Interviewer: A methionine on one of the target's helices lies within reach of both helices of our 79-residue minibinder. The target is a hemerythrin-like domain-containing protein from Paenibacillaceae.

Target: MPHAVNSPLYALYMRYDQWKEEHDALYGRLLELCKLMRWNPGNFDYPFWGTHHRNVHEKFIPFMNDWQAHLAREKEIIYPIAKSAICGGRMGPAAVLEQEDVIAGQFYEAYLAAVKAEESPEDCLSRLLQVLMIIAEHFRVENETVVPAAERLLEEIEYIGS

Starting binder: SSLEEYLEVLSLLVSLGEYMTPDQAQRMRDRLQALIDPEEEDDDDDDEEEEEERKEIKEYGRRQLETLDEKQARRAAAQ

The predicted pose of the binder on its target:
Amino acid sequence: MPHAVNSPLYALYMRYDQWKEEHDALYGRLLELCKLMRWNPGNFDYPFWGTHHRNVHEKFIPFMNDWQAHLAREKEIIYPIAKSAICGGRMGPAAVLEQEDVIAGQFYEAYLAAVKAEESPEDCLSRLLQVLMIIAEHFRVENETVVPAAERLLEEIEYIGS
Amino acid sequence: SSLEEYLEVLSLLVSLGEYMTPDQAQRMRDRLQALIDPEEEDDDDDDEEEEEERKEIKEYGRRQLETLDEKQARRAAAQ
Repeated sequence: MPHAVNSPLYALYMRYDQWKEEHDALYGRLLELCKLMRWNPGNFDYPFWGTHHRNVHEKFIPFMNDWQAHLAREKEIIYPIAKSAICGGRMGPAAVLEQEDVIAGQFYEAYLAAVKAEESPEDCLSRLLQVLMIIAEHFRVENETVVPAAERLLEEIEYIGS
Repeated sequence: SSLEEYLEVLSLLVSLGEYMTPDQAQRMRDRLQALIDPEEEDDDDDDEEEEEERKEIKEYGRRQLETLDEKQARRAAAQ
């Protein structure tokens, strides 16, 4: 099908810049979550775990909503590139990314269950940290392999079209 | 750079090492070890700037492993 063959390149060409802006913004929000989780002046210091957890939680939930929407867009825009031979073919990053998506979602659901069960703030923060560690690895894989490959492909398209 | 941003995230995650379970800490150690001993390394073609950057990244990884171990020791002592 000609439409099926052209759709991944067309989606990449038309939507990559918007996806990349979203990607970089979420990465910055991950960094800010890590900073907030470590040091929160409103908590005054380490012993105020309940207030600390609440402050982090209030930022974490919207981040995860936007992160999950971002993953849906990645499946349309980036995953075709991640599955292609241009991304190193030998080990292909797509399998790692898909596994991380599933595992991050599972730990996120476990976190929400822990909050609902009123587990200690320290235990909830440990579960939250697990999710952040998985998402950080997801960003690393994309930034190290998929993003450079996508940008190389876009440069080739521009060169051919000129 | 994307690498510099990742290293900053890693340093912040390591600073949260007292929250990490032993399994979480081991995953972080593996990630830091990959900075020290990357799977694909071709030093023969590196120029002086690239070689110095690689050396700095390896030293960063070693320092972060030390920090993580210290935080894990504090966690173990607190339990």

How do they meet?

Designer: That methionine is the target's Met133. The binder's first helix runs along the target's Tyr27, Leu31, Cys34 and Met37, while its second faces Gln130, Met133 and Glu137. All structures and outcomes here are computer predictions, not measurements.

Interviewer: Does the binder mutation Leu16Phe make binding stronger or weaker?

Designer: Stronger, in the prediction, so it is kept. Leu16 touches the target's Met37 and Leu129. Phenylalanine also reaches Arg38 and Leu125, probably covering this largely hydrophobic patch more fully.

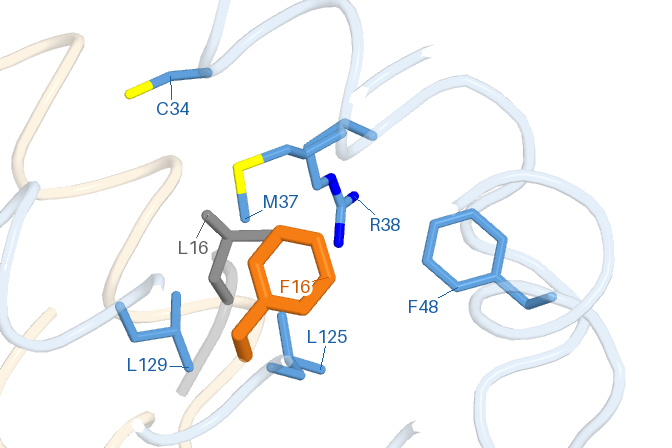
Leu16Phe near the target's Met37, Leu125 and Leu129, with the old side chain gray, the new one orange and target residues blue. Each close-up shows one of several predicted models, with close polar atoms joined by dashes; the text follows the consensus of the predictions, so the two can differ.

Interviewer: Is Phe16Val with Glu18Val preferred over the best design so far?

Designer: No, it is predicted to bind worse, and its placement is uncertain. Binder Glu18 only grazes the target's Phe44, so I suspect valine is too short to replace the ring at 16, though the mutations aren't separated.

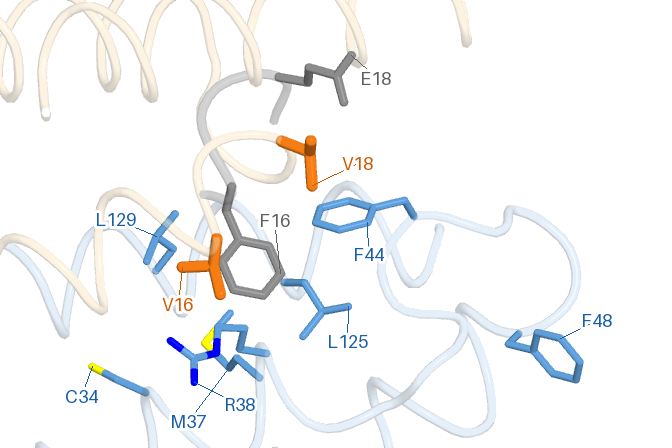
Phe16Val and Glu18Val with the target's Met37, Phe44 and Leu129.

Interviewer: Is Phe16Met with Met20Glu favourable?

Designer: Strongly unfavourable, as modelled, with no reliable docking. The ring goes, and a charge replaces binder Met20 at the fringe of the target's hydrophobic Leu129 and Met133. Either could hurt.

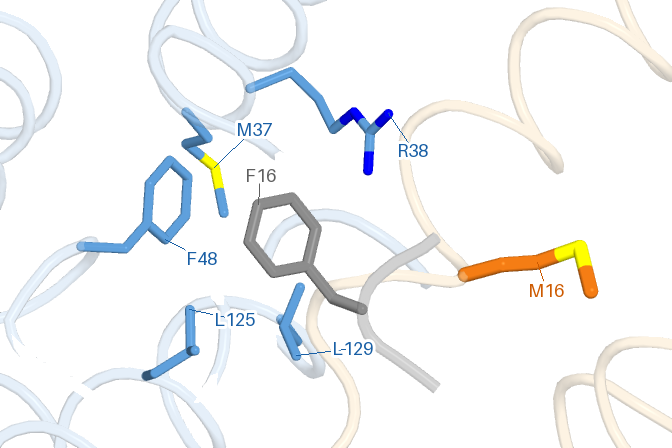
Phe16Met, laid onto the earlier design's pose, near the target's Met37 and Leu129.

Interviewer: Would you call Glu5Trp with Tyr6Asp stronger or weaker?

Designer: Much weaker, by prediction, and the pose is doubtful. Binder Glu5 rests against the target's Tyr27. Binder Tyr6 lies against Ala136 and Arg140 and hydrogen-bonds to Glu137. Aspartate would give up that ring and bring negative charge near Glu137, though the bulky tryptophan may also contribute.

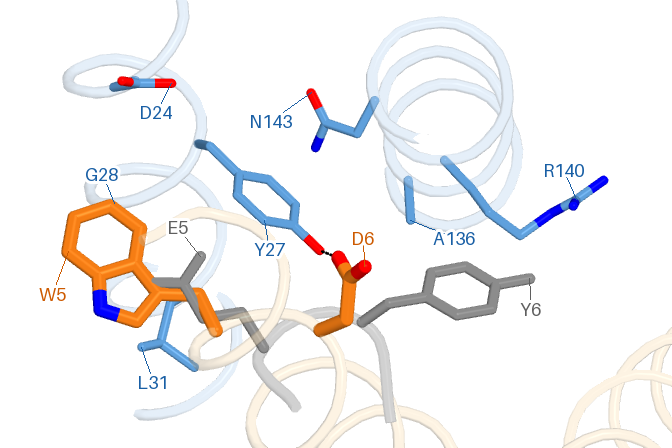
Glu5Trp and Tyr6Asp with the target's Tyr27, Ala136 and Arg140.

Interviewer: Would Glu5Arg with Leu12Glu be preferred?

Designer: No, the best design so far is expected to bind far better, and this variant finds no dependable position. Binder Leu12 sits against the target's Cys34, Lys35 and Arg38. Despite the positive charges, that spot may want a leucine against the side-chain carbons. Arg5 could share the blame.

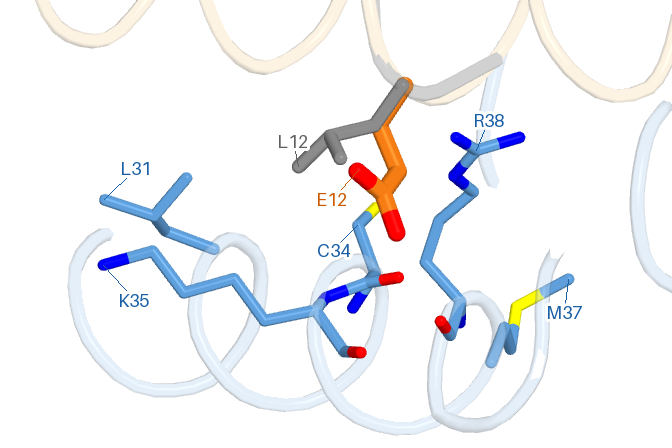
Leu12Glu, laid onto the earlier design's pose, near the target's Cys34, Lys35 and Arg38.

Interviewer: Could you say whether Tyr6His with Phe16Tyr helps?

Designer: It is computed to hurt badly, leaving the binding arrangement unclear. Histidine may not span the target's Ala136, Glu137 and Arg140 as tyrosine does, and the new hydroxyl at 16 may suit the greasy patch around Met37 poorly.

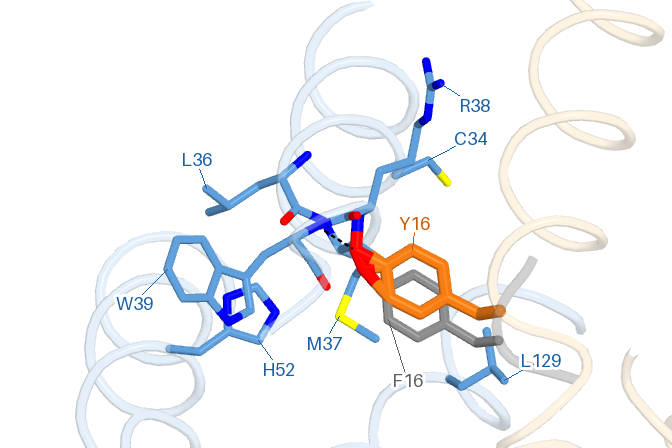
Phe16Tyr near the target's Met37, Arg38 and Leu129.

Interviewer: Stronger or weaker with Glu5Gln alone?

Designer: Predicted stronger, and it is carried forward. Both side chains lean on the target's Tyr27, and binder Val9 now also touches Leu30. A neutral amide may sit more comfortably there, but the contacts explain little.

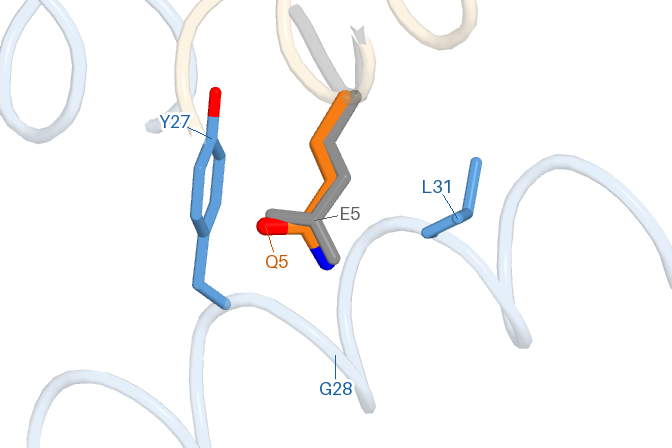
Glu5Gln beside the target's Tyr27, Gly28 and Leu31.

Interviewer: Does Val9Tyr with Gln24Thr beat the best design so far?

Designer: No, predicted binding is far worse. Tyrosine keeps valine's contacts with the target's Leu30 and Leu31 and adds Cys34 and Ala136. Threonine still hydrogen-bonds to Ser126 and Gln130, but loses the bond to Ser126's backbone. Contacts also vanish at binder Ser2, Tyr19 and Arg31, so the larger ring may be wedging the proteins apart.

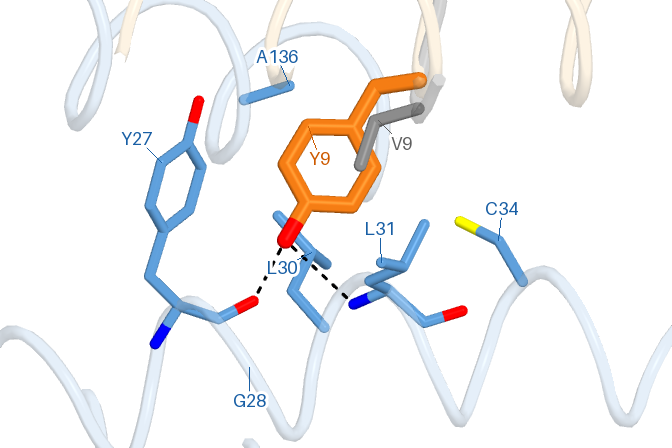
Val9Tyr among the target's Leu30, Leu31, Cys34 and Ala136.

Interviewer: Is Arg27Phe with Ala34Arg a favourable change?

Designer: Yes, the prediction favours it, and both stay. Binder position 27 trades a salt bridge with the target's Glu100 for a ring against Met133. Binder position 34, previously without steady contact, now forms a salt bridge with Glu137, albeit near the like-charged Arg140. Either gain might outweigh the contacts lost at binder Ser2 and Tyr6.

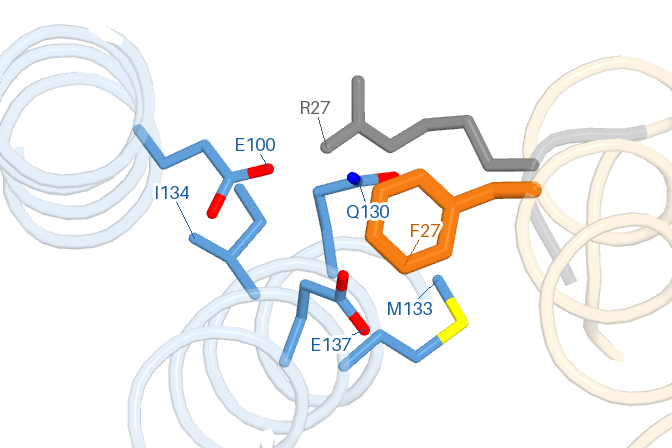
Arg27Phe with the target's Glu100, Met133 and Ile134.

Interviewer: If Phe16Leu is made now, is binding stronger or weaker?

Designer: Neither; it is predicted to be comparable, so phenylalanine stays. Leucine retains the target's Met37 and Leu129 but loses Arg38. The ring's earlier advantage seems to depend on the surrounding design: just before this mutation it no longer reaches Leu125.

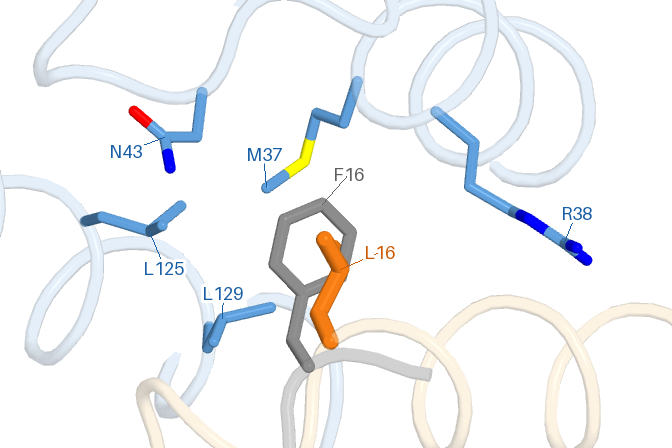
Phe16Leu near the target's Met37, Arg38 and Leu129.

Interviewer: Would Ser15Thr with Arg31Lys be preferred?

Designer: No, they are expected to bind about equally, and neither mutation is kept. Threonine still touches the target's Arg38, without serine's hydrogen bond. Lysine preserves the salt bridge to Glu137, so the chemistry changes little.

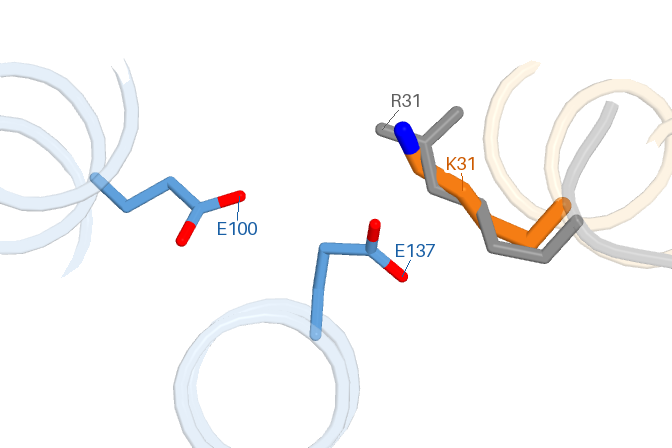
Arg31Lys with the target's Glu100 and Glu137.

Interviewer: Does Ser15Gln with Arg31Met help or harm?

Designer: It helps in the prediction, and becomes the best design so far. Glutamine leaves the target's Arg38 and finds no steady partner. Methionine gives up the Glu137 salt bridge to lie against Met133, while binder Tyr6 regains Ala136 and its hydrogen bond to Glu137. With binder Arg34 already pairing with that glutamate, a hydrophobic residue may be more useful at 31, though its effect isn't isolated.

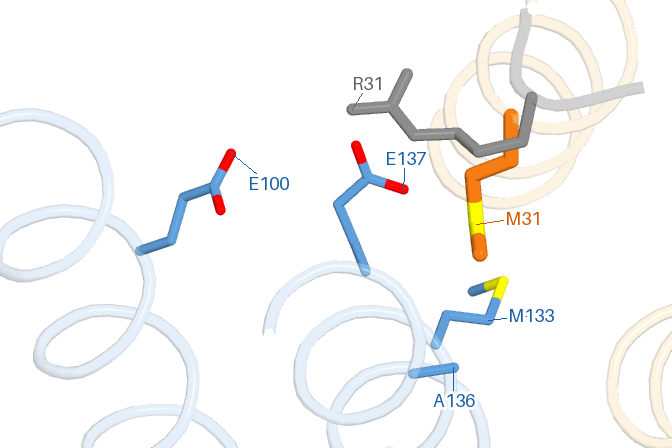
Arg31Met with the target's Met133, Ala136 and Glu137.

Interviewer: Is Leu13Ile with Met28Asn stronger or weaker?

Designer: Much weaker, as computed. Isoleucine touches the target's Cys34, Leu132 and Met133, just as leucine does. Asparagine stays against Met133 and adds a hydrogen bond to Gln130. Those contacts don't explain the drop. Isoleucine's branching may fit poorly, or a polar amide may be costly beside Met133.

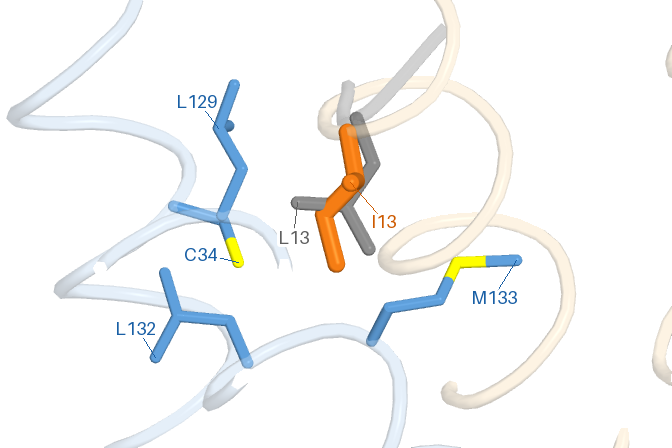
Leu13Ile among the target's Cys34, Leu132 and Met133.

Interviewer: Is Tyr19Met preferred for engaging the target?

Designer: No, predicted binding is about level, so tyrosine stays. Methionine keeps the target's Glu122 and Leu125 and exchanges Phe44 for Tyr46, suggesting the ring isn't essential.

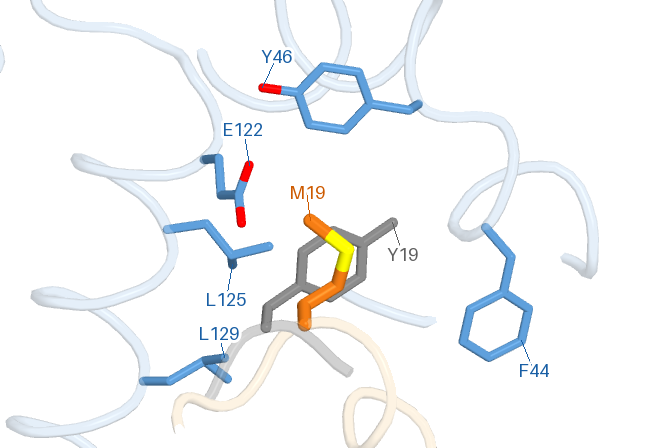
Tyr19Met near the target's Phe44, Tyr46, Glu122 and Leu125.

Interviewer: Is Ser2Phe with Tyr19Met favourable?

Designer: Neutral, as modelled, and not adopted. Phenylalanine loses serine's backbone hydrogen bond to the target's Tyr27 but lies against Tyr27, Phe139, Arg140 and Asn143. Methionine here matches tyrosine's partners. The extra surface near the binder's tip brings no evident gain.

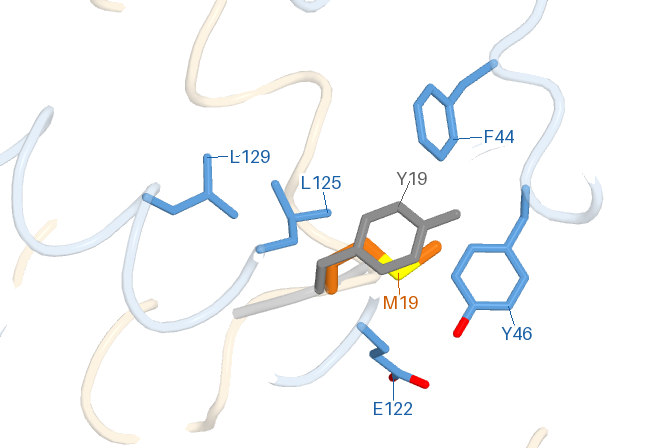
Tyr19Met with the target's Phe44, Glu122 and Leu125.

Interviewer: Which design comes out best overall?

Designer: The one carrying Glu5Gln, Ser15Gln, Leu16Phe, Arg27Phe, Arg31Met and Ala34Arg. It is predicted to bind far better than the start, with a confidently modelled interface.

Its sequence: SSLEQYLEVLSLLVQFGEYMTPDQAQFMRDMLQRLIDPEEEDDDDDDEEEEEERKEIKEYGRRQLETLDEKQARRAAAQ

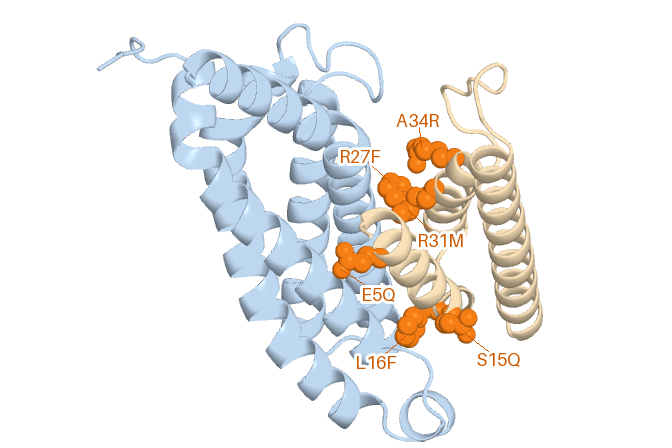
The final complex, target pale blue and binder pale orange, with side chains that differ from the start as orange spheres.

Interviewer: What does this target want from a binder?

Designer: The predictions favour hydrophobic cover for the target's Met133, supplied by binder Leu13, Phe27, Met28 and Met31, with binder Arg34 pairing with the nearby Glu137. Binder position 16 suits phenylalanine against the target's Met37 and Leu129, though leucine does as well in the later design.

Along the first helix, they favour neutral glutamine over glutamate at 5 and retain aromatic Tyr6, compact Val9 and hydrophobic Leu12. Binder Gln24 hydrogen-bonds to the target's Ser126, and Glu8 pairs with Lys35. Positions 2 and 19 appear more tolerant.

They disfavour variants with acidic residues at 6, 12 or 20, a large ring at 9, valine, methionine or tyrosine at 16, or isoleucine at 13 with asparagine at 28. Those warnings all come from paired mutations, so individual blame is uncertain.